Q: The target is an HTH arsR-type domain-containing protein from Deinococcus: MDFDLAAEVFKALGDPHRLKALHFLATATPDCCQGPDGVCACDLITHLELAQPTVSHHMRVLTQAHLVTATKRGRWTHYTLSTSGLQHVQQLLGAWQTQGTSLPSCSTQPPAVPQPRSPAQGALP

The starting design is a 93-residue minibinder: SGLSEEEAEKVVERMRKLLEKILKEPEKAKEYAKENREIAERIVKAMFRANGEEPTDEMVEFHVNDGDEWEYIAEMLLKLIEKGEALEYVLQQ

A model of the two together, with the target as the first chain:
């Protein structure tokens, strides 16, 4: 269990500017802001409406949490989403969702209302 | 705030000296900032305040220790200092 890594990831996600940055990286296209090495910091500055040093700090937090990959190109850093980092977040949440969707086994009282059918458990975590 | 106007003016002059040194040798900026940590931290705080933001300690430590923004910071703040507009961003601790 790597709860220290998970905590870093959730700390990195716990900021609206960083969530907006991730969303922008996920939705950028070649017509708007996506180059061969990803999205330029200059476009993030414009999109987030933050000062350059503020964007630099936010993107370092995301890079250190392995959610974003940074590539320097001349004077500007370019960013892409980390596929493996996002898959890790999905796996973590999926594990909790699977454990959290089980009906309590310690409930021994008859239900006052018939138990609804459990949501389908067809997807493995 | 923690500073009188006279104390803040002395801090601005120390900031000017460090920032001018950084622009002369940008490749040594991180070294100069680490060697002058107290003033470098005030510079970073003043830069964020000039952009309308109060920085966290984490943001300040990032720019002093690891960030690559010292040329941007120096160019921005030296312009404000030359216009006499930097003092208000230094009066706050």
């Amino acid at each position: 269990m790597d709860f220290d890594l998970a905590a870093e990831v959730f700390k990195a996600l716990g900021d609206p500017h960083r969530l907006k940055a991730l969303h922008f990286l996920a939705t950028a296209t070649p017509d708007c802001c996506q180059g061969p090495d990803g999205v330029c910091a200059c476009d993030l500055i414009t999109h987030l409406e933050l000062a350059q040093p503020t964007v630099s700090h936010h993107m370092r937090v995301l890079t250190q949490a392995h959610l974003v990959t940074a590539t320097k190109r001349g004077r500007w850093t370019h960013y892409t989403l980390s596929t493996s980092g996002l898959q890790h977040v999905q796996q973590l949440l999926g594990a909790w969702q699977t454990q959290g969707t089980s009906l309590p086994s310690c409930s021994t009282q008859p239900p006052a209302v018939p138990q609804p059918r459990s949501p389908a458990q067809g997807a493995l975590p | 705030s923690g500073l009188s106007e006279e104390e803040a003016e002395k801090v601005v002059e120390r900031m000017r000296k460090l920032l001018e040194k950084i622009l002369k040798e940008p490749e040594k900026a991180k070294e100069y900032a680490k060697e002058n940590r107290e003033i470098a931290e005030r510079i970073v705080k003043a830069m964020f305040r000039a952009n309308g933001e109060e920085p966290t300690d984490e943001m300040v430590e990032f720019h002093v220790n690891d960030g690559d923004e010292w040329e941007y910071i120096a160019e921005m703040l030296l312009k404000l200092i030359e216009k006499g507009e930097a003092l208000e961003y230094v009066l706050q601790q």

What is the site like?

A: It includes a helical stretch of the target carrying Gln52, Pro53, Thr54, Ser56, His57 and Arg60, plus strand and loop residues such as Lys72, Arg75 and Trp76. All structures and effects come from comparing computed models, not from measurement. Each trial alters the parent sequence, meaning the best binder so far.

Q: Is swapping aspartate 68 and tyrosine 72 both to glutamine bad news for binding?

A: Yes, predicted binding suffers. In the parent, Asp68 forms a salt bridge with target Lys72, and Tyr72 rests against target Gln52 and Pro53. The variant cannot be placed reliably, and neither swap can be blamed alone.

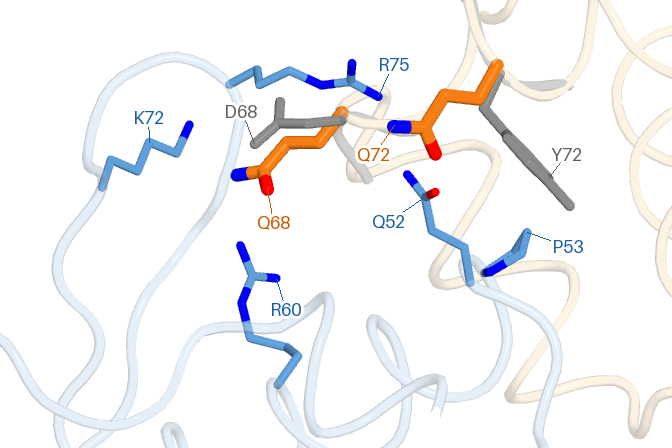
Aspartate 68 and tyrosine 72 to glutamine, overlaid on the parent's pose, with old side chains gray, new ones orange, and target residues including Gln52, Pro53 and Lys72 blue. In every panel, a dashed line is a polar contact in that particular model; some don't hold up in repeat predictions, and the text doesn't count them.

Q: Is phenylalanine 62 to glycine, with histidine 63 to glutamine, a neutral change?

A: No, it's predicted to be beneficial, and both swaps are kept. Phe62 lay against target Ser56, His57 and Arg60, while His63 hydrogen-bonded to the backbone of target Pro53. Their replacements only graze Arg60, so the contacts don't explain the gain.

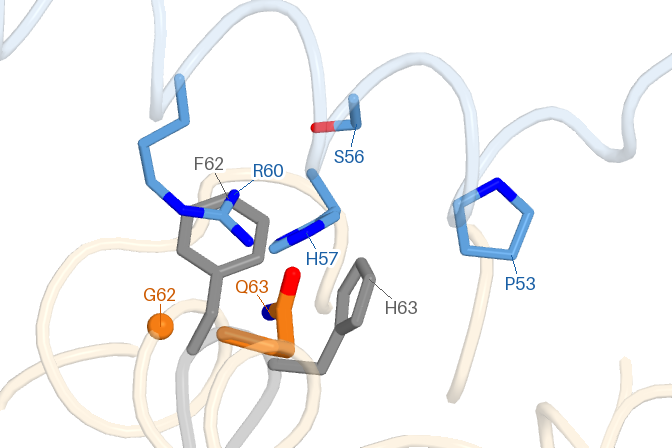
Phenylalanine 62 to glycine and histidine 63 to glutamine, beside target Pro53, Ser56, His57 and Arg60.

Q: Verdict on tyrosine 72 to methionine?

A: Detrimental, in the model. The side chain leaves target Gln52 and Pro53 for Arg75 and Trp76, and binder Glu75 gains a salt bridge to Arg75. However, binder Asp68 loses its bridge to target Lys72, and binder Glu69 its hydrogen bond to target Gln52. Those losses may outweigh the gains in this parent.

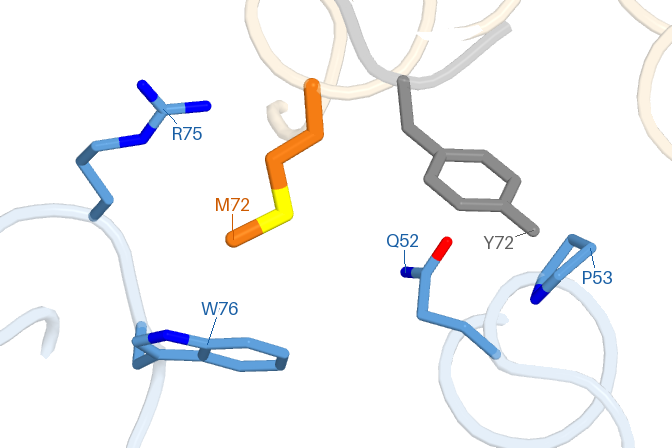
Tyrosine 72 to methionine, with target Gln52, Pro53, Arg75 and Trp76.

Q: Does glutamate 71 to aspartate enhance affinity over the parent sequence?

A: No, predicted affinity is diminished. Neither residue holds a steady target contact, so the effect looks indirect. Binder Asn51 and Gln63 gain contacts, but the links to target Lys72 and Gln52 from binder Asp68 and Glu69 disappear again.

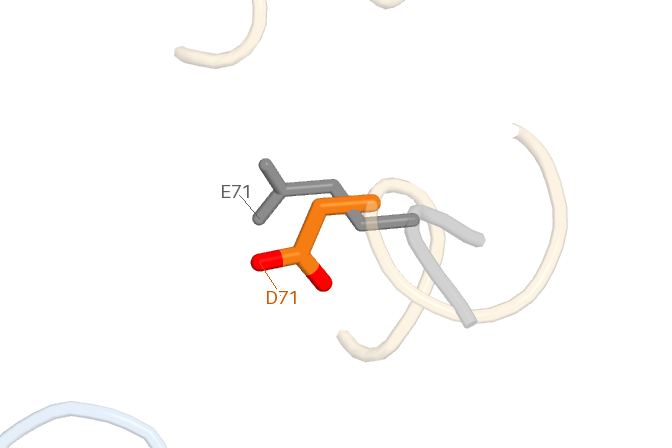
Glutamate 71 to aspartate, with no target residue near enough to draw.

Q: Does glutamate 69 to aspartate hurt binding?

A: No, predicted binding rises, and the swap joins the parent sequence. This loop residue keeps its hydrogen bonds to target Gln52 and Ser56, though it no longer presses against them or Pro53. The shorter side chain may supply the same bonds with less flexibility to give up.

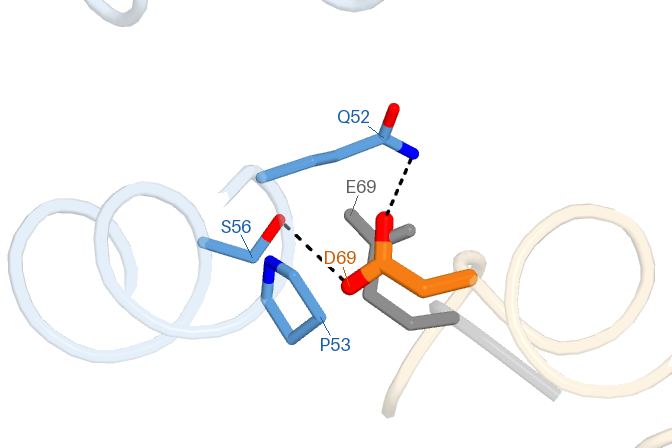
Glutamate 69 to aspartate, with target Gln52, Pro53 and Ser56.

Q: Is it neutral to change glutamate 58 to aspartate, glutamine 63 to arginine and tyrosine 72 to histidine?

A: No, it's computed to be strongly detrimental. In the parent, these positions meet target His57, Arg60 and the Gln52–Pro53 pair, respectively. The variant has no dependable placement. An arginine near target Arg60 could be repelled, but this trial doesn't isolate that.

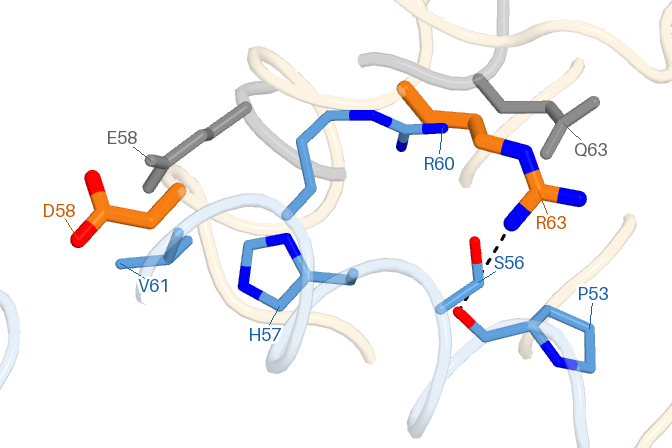
Glutamine 63 to arginine and glutamate 58 to aspartate, near target Pro53, His57 and Arg60.

Q: What's the verdict on glutamate 53 to threonine?

A: Detrimental, by prediction. Glu53 reaches from a binder loop to touch and hydrogen-bond with target Thr54. Threonine makes no lasting contact, probably because it is too short to span the gap.

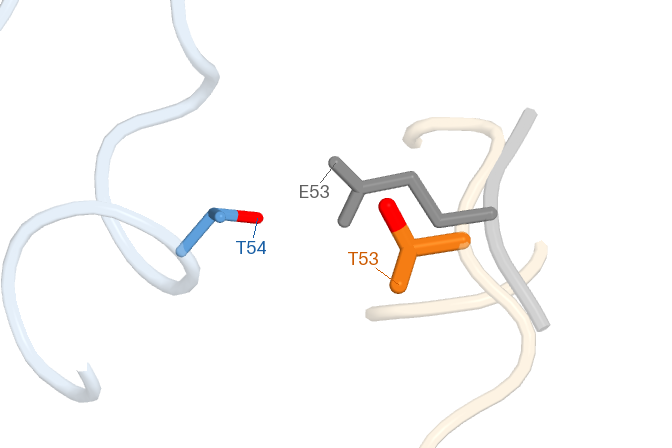
Glutamate 53 to threonine, beside target Thr54.

Q: Is affinity enhanced by glycine 2 to proline, arginine 37 to glutamate and glycine 62 to tyrosine?

A: No, modelled affinity is greatly diminished. Positions 2 and 37 have no stable target contact before or after. Tyr62 puts a ring back against target Ser56, His57 and Arg60. Binder Asp69 and Ile73 gain contacts, while binder Glu58 loses His57. Together with the earlier removal of phenylalanine, this suggests bulk is unwelcome at 62, though neither trial changes it alone.

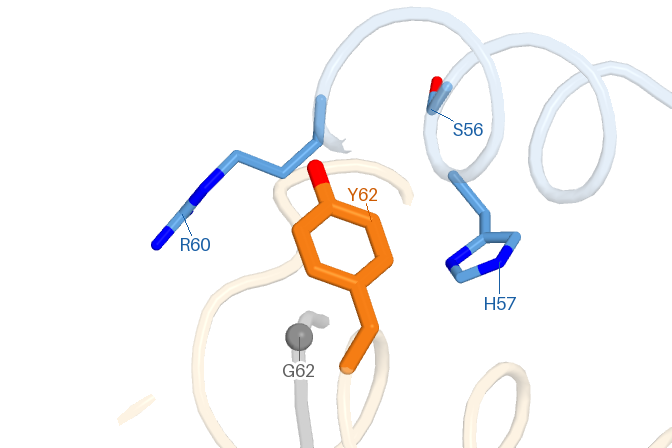
Glycine 62 to tyrosine, with target Ser56, His57 and Arg60.

Q: Take glutamate 58 to aspartate, methionine 59 to leucine and tyrosine 72 to arginine. Bad news?

A: Yes, predicted binding suffers badly. The parent's Glu58 and Met59 both lean on target His57, and its Tyr72 covers target Gln52 and Pro53. Disturbing both patches may be too much, but the variant's position is too uncertain to tell.

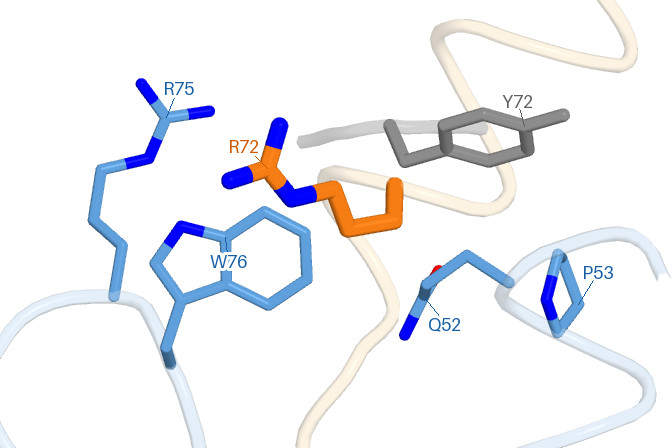
Tyrosine 72 to arginine, with target Gln52, Pro53, Arg75 and Trp76.

Q: Are glycine 62 to glutamine, glutamine 63 to glutamate and glycine 67 to tyrosine neutral together?

A: No, they're predicted to be very detrimental. All three original residues just brush target Arg60, and no trustworthy arrangement emerges for the variant. Glycine allows close approach and unusual backbone turns, so replacing two might spoil the fit.

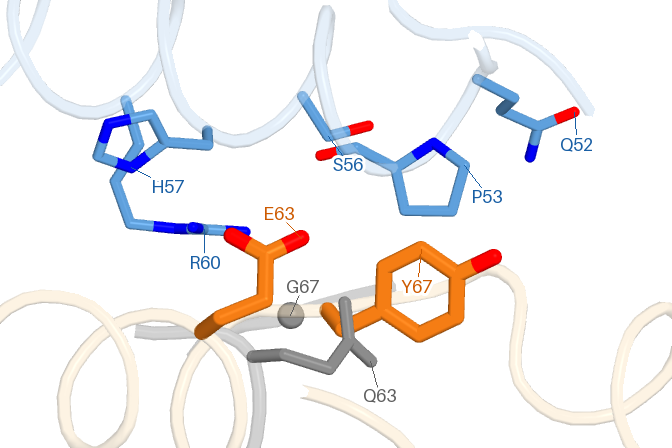
Glutamine 63 to glutamate and glycine 67 to tyrosine, overlaid on the parent's pose near target Ser56, His57 and Arg60.

Q: Verdict on methionine 59 to leucine, glycine 62 to glutamine and tyrosine 72 to isoleucine?

A: Strongly detrimental, as modelled. The swaps replace residues touching target His57, Arg60, Gln52 and Pro53. The variant finds no convincing position, so the cause stays unresolved.

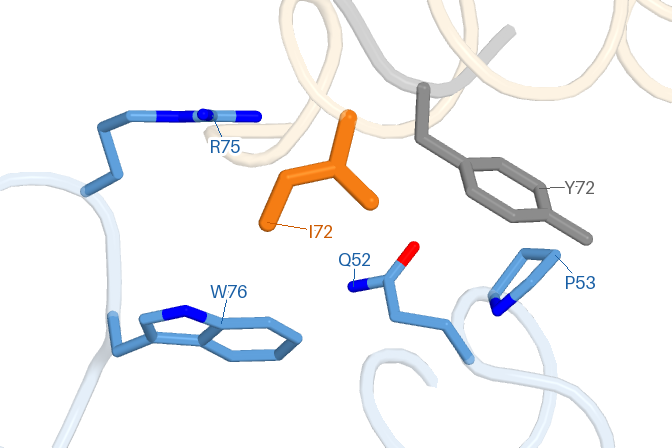
Tyrosine 72 to isoleucine, with target Gln52, Pro53, Arg75 and Trp76.

Q: With Asp69 now in the parent sequence, does glutamate 71 to aspartate enhance affinity?

A: No, expected affinity is comparable, and the parent stays. Again, neither side chain engages the target steadily. The same swap was harmful earlier, so its effect seems to depend on its neighbours.

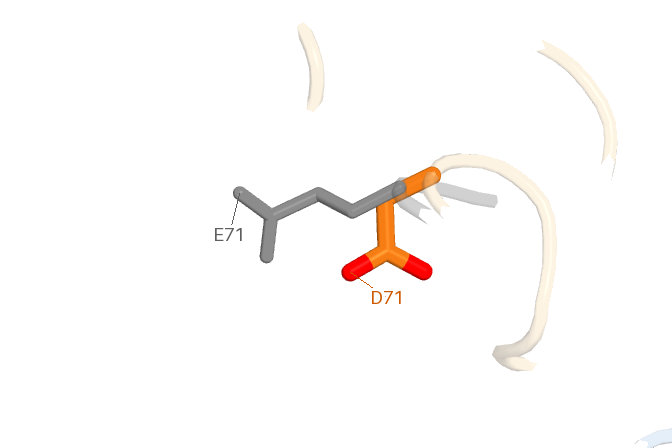
Glutamate 71 to aspartate, with no target residue within drawing range.

Q: Is methionine 59 to glutamine bad for binding?

A: Yes, predicted binding falls sharply. Met59 sits against target His57, and with glutamine the binder cannot be positioned with confidence. The two side chains are similar in length, so methionine's nonpolar surface is probably what suits the histidine ring.

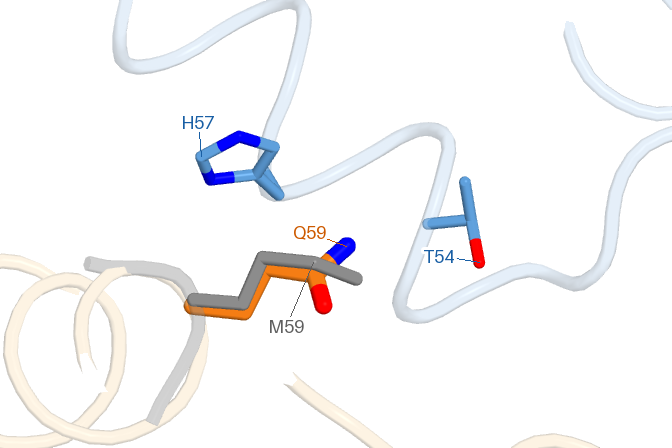
Methionine 59 to glutamine, beside target Thr54 and His57.

Q: Is it neutral to combine asparagine 51 to histidine, glutamine 63 to histidine and tyrosine 72 to methionine?

A: No, it's beneficial in the predictions, and all three carry forward. His51 keeps the contact with target Ala51 and adds Pro53. Where Gln63 only skimmed target Arg60, His63 hydrogen-bonds to it and nestles against Pro53 and His57. Met72 keeps target Gln52 and trades Pro53 for Arg75 and Trp76.

New hydrogen bonds also join the binder's Gly62 backbone, Asp66 and Asp68 to target Arg60, Gln64 and Ser56, respectively. Asp68 loses its salt bridge, and binder Glu53 retains only its hydrogen bond. Met72 alone was harmful in an earlier parent, so perhaps the histidines compensate by covering Pro53.

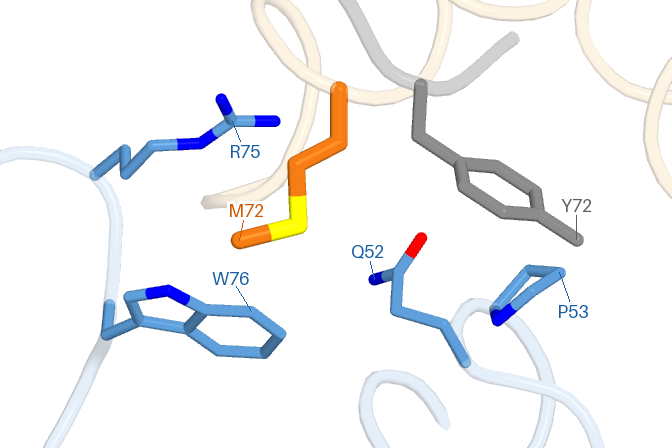
Tyrosine 72 to methionine, among target Gln52, Pro53, Arg75 and Trp76.

Q: Verdict on phenylalanine 48 to tyrosine, glutamate 53 to aspartate and histidine 63 to tryptophan?

A: Very detrimental, by computation. The parent's Phe48 and His63 both touch target Pro53, and its Glu53 bonds to target Thr54. Tryptophan may crowd the site and aspartate may fall short, but without a reliable placement these are guesses.

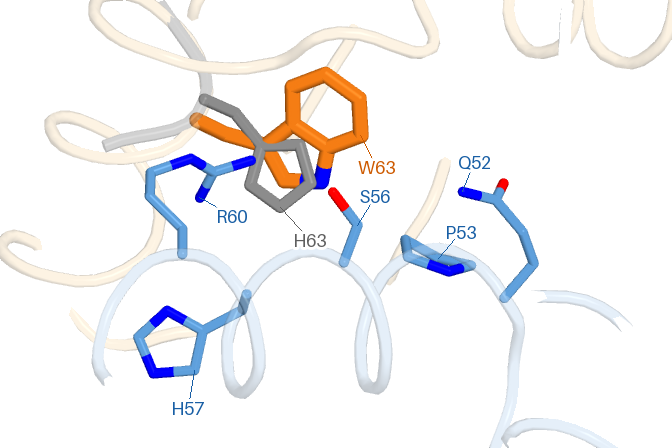
Histidine 63 to tryptophan, overlaid on the parent's pose near target Pro53, His57 and Arg60.

Q: Do lysine 17 to proline, aspartate 57 to glutamate and glutamate 71 to aspartate enhance affinity?

A: Yes, predicted affinity is enhanced, and all three enter the parent sequence. Binder positions 17 and 57 make no consistent target contact either way. Glu71 was just within reach of target Arg75, whereas Asp71 forms a salt bridge with target Lys72. That plausibly helps, but Asp71 gave no gain alone in earlier parents, so it can't take sole credit.

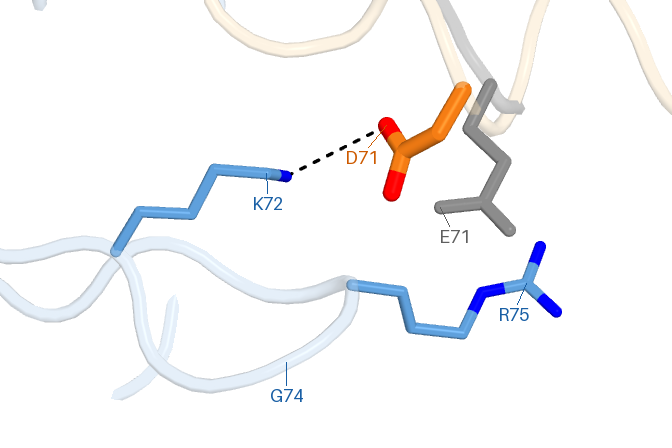
Glutamate 71 to aspartate, with target Lys72, Gly74 and Arg75.

Q: Is valine 60 to isoleucine bad news?

A: No, the prediction is neutral, and the parent stands. Neither residue has a steady hold on the target, so the extra carbon apparently adds little.

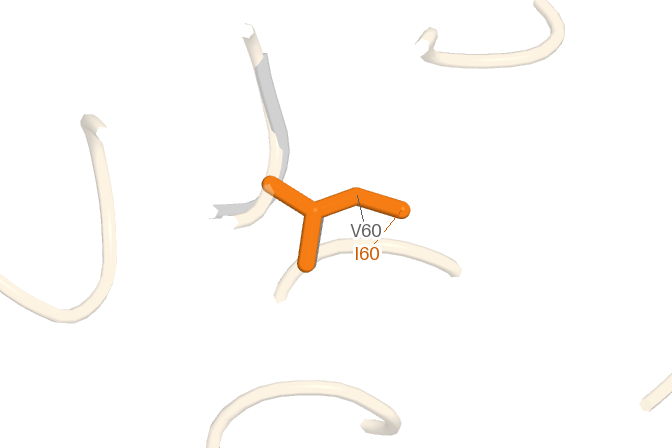
Valine 60 to isoleucine, with no target residue close enough to show.

Q: Which design comes out best overall?

A: This one, with a confidently modelled interface and far better predicted binding than the start: SGLSEEEAEKVVERMRPLLEKILKEPEKAKEYAKENREIAERIVKAMFRAHGEEPTEEMVEGHVNDGDDWDMIAEMLLKLIEKGEALEYVLQQ

It differs from the start at Pro17, His51, Glu57, Gly62, Asp69, Asp71 and Met72, while position 63 has returned to histidine.

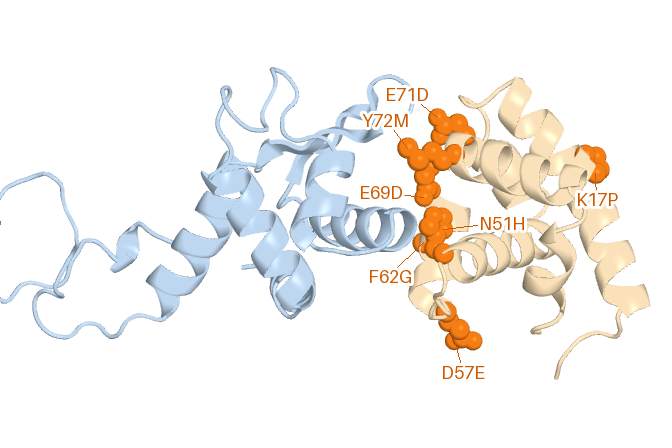
The final complex, with the target pale blue, the binder pale orange and side chains that differ from the start as orange spheres.

Q: So what does this target want from a binder?

A: The predictions favor nonpolar and ring side chains around two target residues: binder Met47, Phe48, His51 and His63 on Pro53, and binder Met59 and His63 on His57. Binder Gly62 offers target Arg60 a backbone hydrogen bond, and in this setting flexible Met72 lies against target Gln52, Arg75 and Trp76.

Around that core, they favor acidic side chains of suitable reach: a long Glu53 for target Thr54 and a short Asp69 for target Gln52. Binder Asp66 and Asp68 add hydrogen bonds, while Asp71 and Glu75 pair with target Lys72 and Arg75.

They argue against polar glutamine at binder position 59 and a shorter side chain at 53. Less certainly, since these swaps came in groups, they also disfavor bulk at 62 or 67, arginine, glutamate or tryptophan at 63, and glutamine, histidine, arginine or isoleucine at 72.